# Side-chain changes in a minibinder against an SRPBCC family protein

The target was an SRPBCC family protein from Arsenicicoccus.

Target sequence: MHELPGTVSHDDGLTLTVTRDLSIPVEELWSWITEPDRTAQWYGPWSGDGRVGATVQVTMTSEEGSPTMGMRITECSPPHRLGLASEAPPPFAWPLALQCAKSEGGSSITLHHTQIPAEMSLGDIGPGWEFYLDHLVCAIEGREAPPFEDYVQDLAEPYASHA

Starting binder sequence: SIEEEKFQKLIEMFKELIRALFDDEATEEEIEKILVDTVDFFEDFRAYAIANGSSQQLIEDVEVLIKFAKWIFKLLLGRFRVRLKRQ

In silico complex, binder last:
């Protein structure tokens, strides 16, 4: 499989783009990224008021200590686009967008992580997003995803060399 | 202003924390110490800002920075440990 790494851009800081195809309709995919009981199956549950401008608390249950972080919802255009940013001050805003689209086989999801600080390595960030999007696909399909160690071992160097 | 200067120092401390996670020569123990020291420094600054009547917005920004530091460090340190285990 040589379709990795994801797409990296240097236009205005580092931007990482990772895409997965899915066999479910786009409206169902949207529920997997917005409903807490479903996000809990691949990323972690969230709580709070889920409207644009509000901050929700997201728990990353696959990470050591199940850390929780406040993420402000910056865009929400069902069933296609969810934008998020951390509450951290610049340059650590951690801007994220999840774009869901209808596709020939069902749907696709694209993650955009923009304005990645120069101090951070894509060798650590890229494998993480690949891991989480695979866990999303696997949760939807009812199968088990590879362990995180495989993603670091296989993808850290390819991602680090693309910076 | 004084508030702006102190906040920029916090941002620079946070950049040093992030840079330390990617230092190939650092040990896991050294990285964990940097996290603890950085969080302690931010907590001390938060206490100082409260005691000196700093704006509520500055205090909230520091609180968010502390939460973000703990969050990102746990994320990246876990991944760093996986890389070390492969060696």
């Amino acid at each position: 499989m040589h379709e990795l790494p994801g797409t990296v851009s240097h236009d205005d800081g580092l931007t990482l783009t990772v895409t997965r195809d899915l066999s479910i309709p786009v409206e169902e995919l949207w529920s997997w990224i917005t409903e807490p009981d479903r996000t809990a199956q691949w990323y972690g549950p969230w709580s709070g008021d889920g409207r644009v401008g509000a901050t929700v608390q997201v728990t990353m249950t696959s990470e050591e200590g199940s850390p929780t972080m406040g993420m402000r919802i910056t865009e929400c255009s069902p069933p296609h686009r969810l934008g998020l940013a951390s509450e951290a001050p610049p340059p650590f805003a951690w801007p994220l967008a999840l774009q869901c689209a209808k596709s020939e086989g069902g749907s696709s999801i694209t993650l955009h992580h923009t304005q990645i600080p120069a101090e951070m390595s894509l060798g650590d960030i890229g494998p993480g997003w690949e891991f989480y999007l695979d866990h999303l696909v696997c949760a939807i399909e009812g199968r088990e995803a590879p362990p995180f160690e495989d993603y670091v071992q296989d993808l850290a160097e390819p991602y680090a060399s693309h910076a | 202003s004084i508030e702006e200067e102190k906040f920029q120092k916090l941002i620079e401390m946070f950049k040093e924390l992030i840079r330390a996670l990617f230092d190939d020569e650092a040990t896991e123990e050294e990285i964990e110490k940097i996290l603890v020291d950085t969080v302690d420094f931010f907590e001390d600054f938060r206490a100082y800002a409260i005691a000196n009547g700093s704006s509520q917005q500055l205090i909230e920004d520091v609180e968010v920075l502390i939460k973000f530091a703990k969050w990102i460090f746990k994320l990246l340190l876990g991944r760093f440990r996986v890389r070390l285990k492969r060696q």

All structures and effects on binding described here were computed by a prediction model, not measured in a laboratory.

## Step 1: p.Arg83Asp

The mutation p.Arg83Asp, in helix 3 of the binder, was predicted to weaken binding. Arg83 had formed a salt bridge with target Asp124, whereas the variant could not be placed reliably on the target. Reversing the charge probably turned an attraction into a repulsion between two carboxylates. The starting design remained the parent.

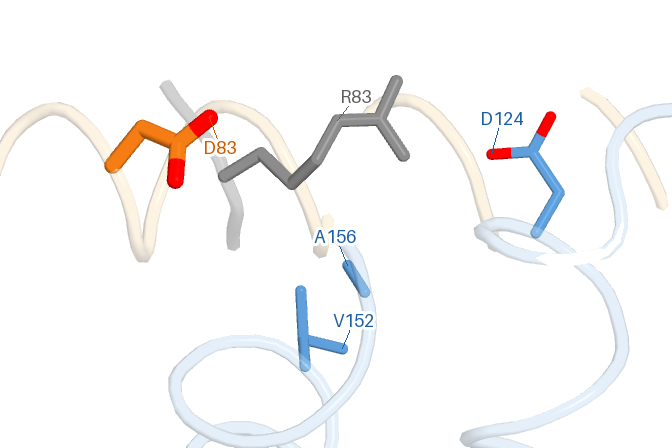
Close-up of p.Arg83Asp, with the old side chain in gray, the new one in orange, and target Asp124, Val152 and Ala156 in blue. Here and below, any dashes link polar atoms that lie close in one sampled model; a bond that most other predictions lack is treated as absent in the text.

## Step 2: p.Arg79Gly

One turn earlier in helix 3, p.Arg79Gly ranked worse than the parent and was dropped. Arg79 had hydrogen-bonded to the backbone of target Asp124 and rested against that residue and target Phe148. The variant's position on the target was too uncertain to assign contacts. Glycine has no side chain to replace these interactions and tends to loosen helices, so either effect may have contributed.

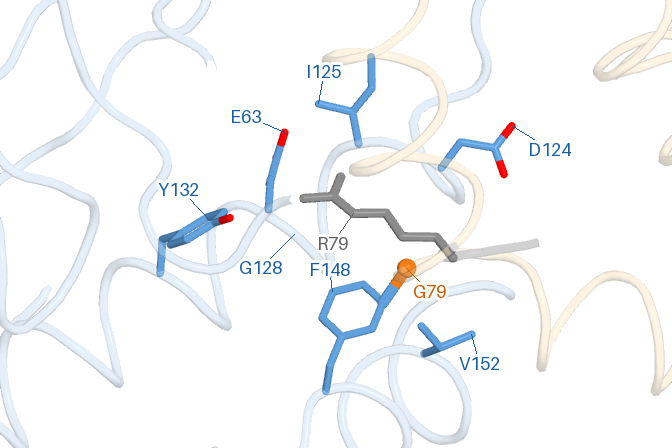
The site of p.Arg79Gly, with target residues including Glu63, Asp124 and Phe148.

## Step 3: p.Phe22Arg

In helix 1, p.Phe22Arg was predicted to stabilize the complex, and the variant became the parent. Phe22 had lain against target Met120, Ser121 and Asp124. Arginine kept the Ser121 contact and donated hydrogen bonds to the backbone of target Ala118 and Glu119. Elsewhere, binder Ile11 lost contact with target Phe92, and binder Trp71 with target Pro67 and Met69. An aromatic ring may have suited this rather polar patch poorly, so the gain could reflect its removal as well as any new bonds.

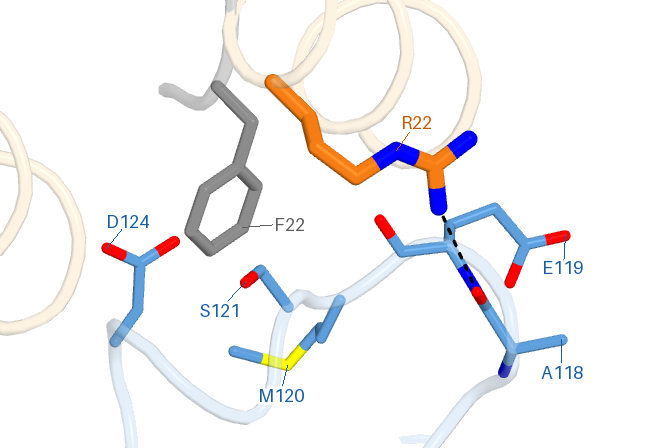
The mutation p.Phe22Arg beside target Ala118, Glu119, Met120, Ser121 and Asp124.

## Step 4: p.Gly78Met

The ranking was essentially unchanged by p.Gly78Met in helix 3, and the parent was kept. Gly78 had made no consistent contact with the target, while methionine reached target Phe148. Binder Arg79 also gained a hydrogen bond to target Ser121, but binder Ile18 parted from target Met120. These changes may have offset one another, or each may have mattered little.

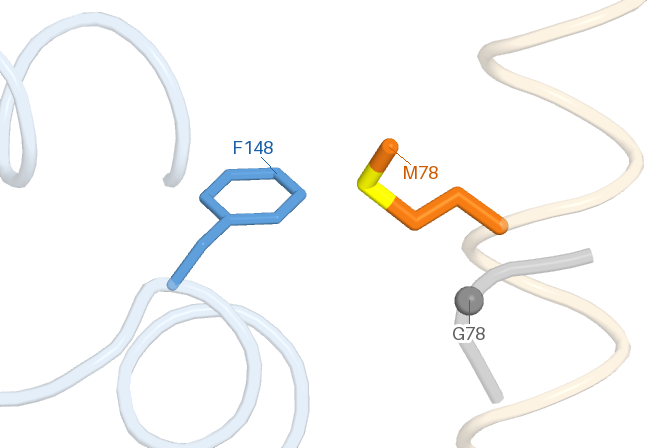
The mutation p.Gly78Met with target Phe148.

## Step 5: p.Leu75Tyr

The helix 3 variant p.Leu75Tyr ranked level with the parent and was not retained. Leu75 had only grazed target Asp124. The longer tyrosine lay against target Glu63 and Asp124 and hydrogen-bonded to the Asp124 backbone. Such a bond can bring little net benefit, because both partners must give up bonds to water, which may explain the neutral result.

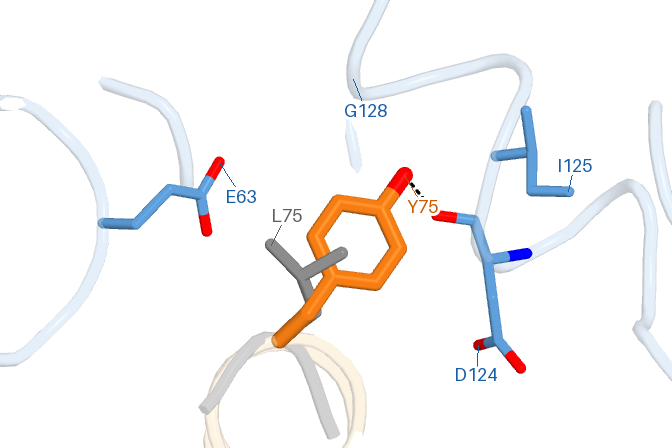
The mutation p.Leu75Tyr near target Glu63, Asp124, Ile125 and Gly128, with the parent superimposed on the variant.

## Step 6: p.Arg81Gln

Predicted binding stayed about the same with p.Arg81Gln, also in helix 3, so the parent stood. Neither arginine nor glutamine engaged the target consistently in this comparison. Removing the positive charge therefore appeared to cost nothing on which the interface depended.

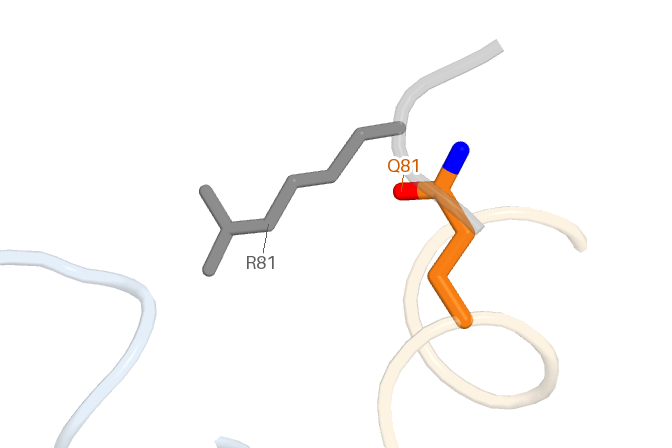
An overlay of parent and variant at p.Arg81Gln, with no target residue near enough to draw.

## Step 7: p.Val64Gly

With p.Val64Gly in helix 3, the design was expected to be a far stronger binder, and it became the parent. Val64 had pressed against target Glu87 and Ala88, which glycine only brushed. Binder Lys67 gained a salt bridge with target Glu87, binder Ile11 met target Pro91, and binder Trp71 regained target Met69. A salt bridge between binder Lys15 and target Glu119 was lost.

Glycine usually carries a cost within a helix. Here, the branched valine had plausibly acted as a wedge against the target loop, and removing it let other side chains settle into place.

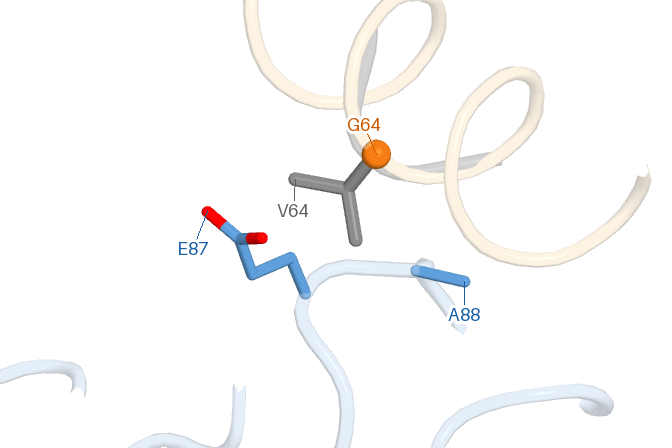
The mutation p.Val64Gly opposite target Glu87 and Ala88, with the parent superimposed on the variant.

## Step 8: p.Phe14Ile

The helix 1 mutation p.Phe14Ile was superior by the score and was carried forward. Both side chains contacted target Phe92. Around them, binder Leu65 shifted from target Phe92 to Pro89, binder Lys15 lost target Pro91, and binder Leu76 lost target Asp124. The smaller hydrophobic residue may have accommodated the target loop more easily, although the contacts alone did not explain the gain.

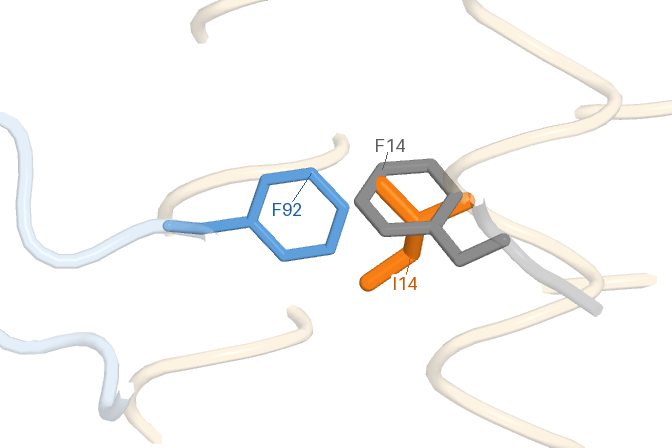
The mutation p.Phe14Ile next to target Phe92.

## Step 9: p.Phe68Trp

In helix 3, p.Phe68Trp was predicted to destabilize the complex greatly and was rejected. Phe68 had sat among target Met69, Ala88, Phe92 and Trp94. Tryptophan kept these neighbors and added a hydrogen bond to the Phe92 backbone, while binder Leu65 and Leu76 regained target Phe92 and Asp124, respectively. Nothing in these contacts accounted for so large a loss. One possibility is that the bulkier indole strained a hydrophobic pocket that a phenyl ring already filled.

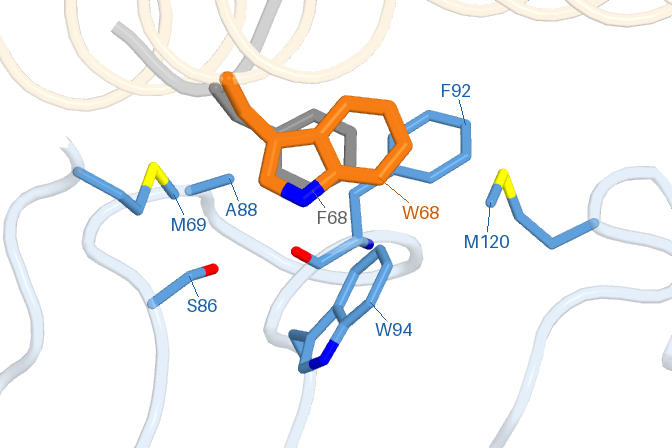
The mutation p.Phe68Trp among target residues including Met69, Ala88, Phe92 and Trp94.

## Step 10: p.Trp71Val

One turn further along, p.Trp71Val made no clear difference to the ranking and was set aside. Trp71 had covered target Met60, Met69 and Trp94, of which valine reached only Met69. Meanwhile, binder Leu76 and Arg79 gained packing against target Asp124, and binder Val82 against target Val152. Those additions may have compensated, or the large ring may have contributed less than its size suggested.

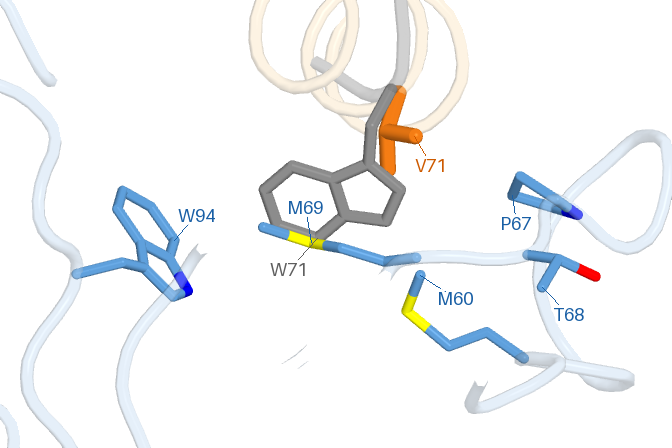
The site of p.Trp71Val, with target Met60, Pro67, Thr68, Met69 and Trp94.

## Step 11: p.Arg86Leu

Near the end of helix 3, p.Arg86Leu was predicted to strengthen binding and entered the parent. Arg86 had lacked a regular partner, whereas leucine nestled against Glu149, Val152 and Gln153 on a target helix. Contacts also formed between binder Val82 and target Val152, binder Leu76 and target Asp124, and binder Leu65 and target Phe92. Leucine probably suited the nonpolar surface made by Val152 and the methylene groups of its polar neighbors, helping to anchor this end of the binder.

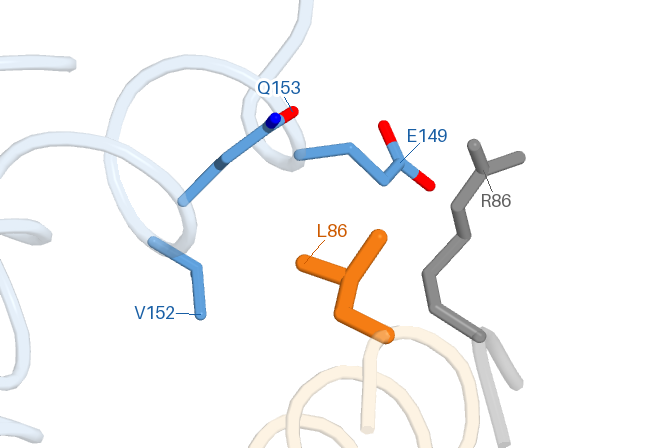
The mutation p.Arg86Leu facing target Glu149, Val152 and Gln153, with the parent superimposed on the variant.

## Step 12: p.Trp71Met

The variant p.Trp71Met was expected to bind about as well as the parent, which was kept. Methionine preserved the helix 3 contacts with target Met60 and Met69 but not Trp94, and binder Arg79 gained packing against target Asp124. Together with the valine result, this suggested that position 71 accepted hydrophobic side chains of quite different sizes.

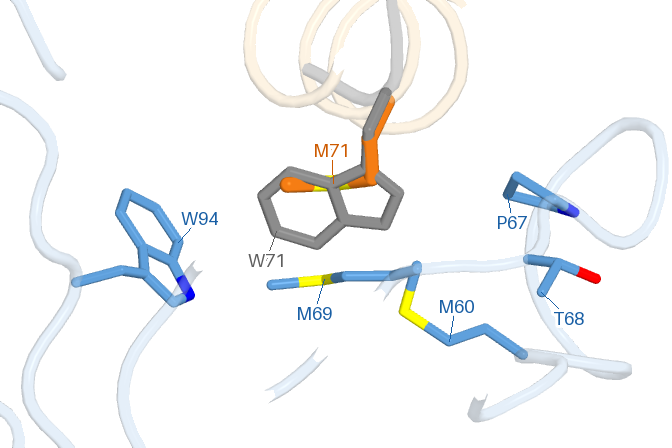
The site of p.Trp71Met, with target residues including Met60, Met69 and Trp94.

## Step 13: p.Gly78Asn

By the score, p.Gly78Asn in helix 3 was comparable to the parent, and it was not adopted. Glycine had skimmed target Glu64, and asparagine made only marginal contact with target Glu63, Glu64 and Phe148. Binder Leu75 gained packing against target Met60, and binder Arg79 against target Asp124. Since neither methionine nor asparagine shifted the ranking, position 78 seemed to lie on a tolerant rim.

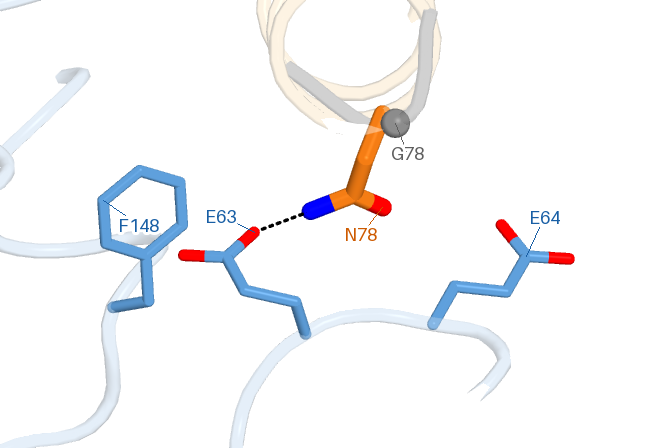
The mutation p.Gly78Asn near target Glu63, Glu64 and Phe148.

## Step 14: p.Arg22Ala

Back in helix 1, p.Arg22Ala left predicted binding much as it was, and arginine stayed in the parent. Arg22 had hydrogen-bonded to the backbone of target Glu119 and leaned on target Ser121, both of which alanine scarcely reached. Binder Arg79 again gained packing against target Asp124. The benefit in step 3 therefore probably owed more to removing phenylalanine than to the hydrogen bonds of arginine.

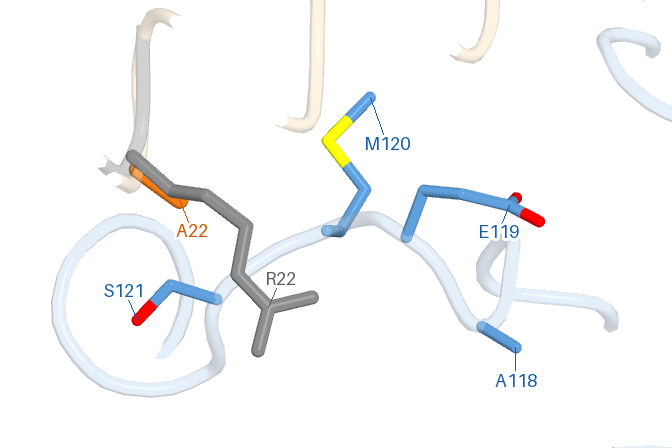
The mutation p.Arg22Ala beside target Ala118, Glu119, Met120 and Ser121.

## Step 15: p.Asp24Pro

In a binder loop, p.Asp24Pro ranked about equal to the parent and was not kept. Neither residue maintained contact with the target. The loop apparently tolerated both the loss of a charge and the backbone restriction of proline.

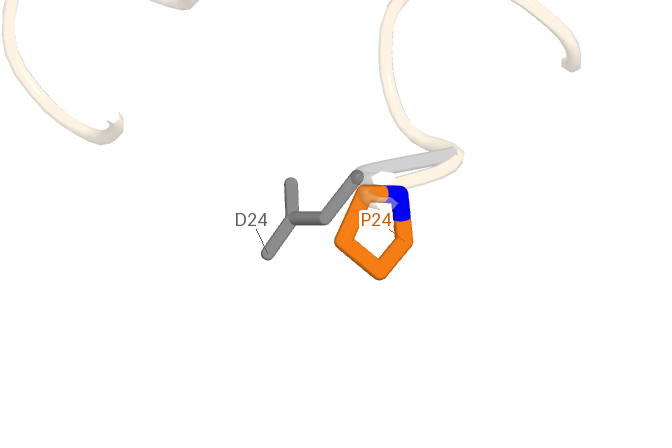
The site of p.Asp24Pro, with no target residue near enough to draw.

## The final design

The best design combined p.Phe14Ile/p.Phe22Arg/p.Val64Gly/p.Arg86Leu. It ranked far better than the start, and its interface was predicted with confidence.

Final binder sequence: SIEEEKFQKLIEMIKELIRALRDDEATEEEIEKILVDTVDFFEDFRAYAIANGSSQQLIEDVEGLIKFAKWIFKLLLGRFRVRLKLQ

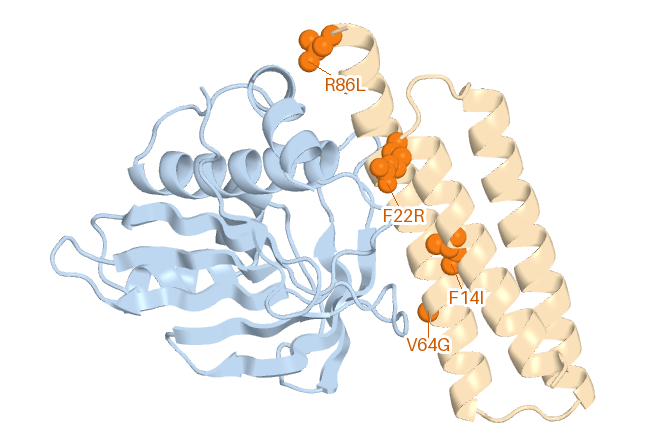
The whole final complex, with the target in pale blue, the binder in pale orange, and side chains that differ from the start as orange spheres.

## What this target wanted from a binder

The predictions favored a hydrophobic center, with binder Phe68 among target Met69, Ala88, Phe92 and Trp94. Nearby, they preferred isoleucine to phenylalanine at binder position 14, against target Phe92, and strongly preferred glycine to valine at position 64, opposite target Glu87 and Ala88. Further along helix 3, they favored arginines at 79 and 83 to engage the backbone and carboxylate of target Asp124, and leucine at 86 against target Val152.

The choices to avoid were tryptophan at binder position 68, glycine at 79, aspartate at 83 and phenylalanine at 22, where arginine and alanine served about equally. Binder positions 24, 71, 75, 78 and 81 tolerated the substitutions tried. Overall, the predictions seemed to reward side chains that fitted the available space more reliably than they rewarded additional contacts.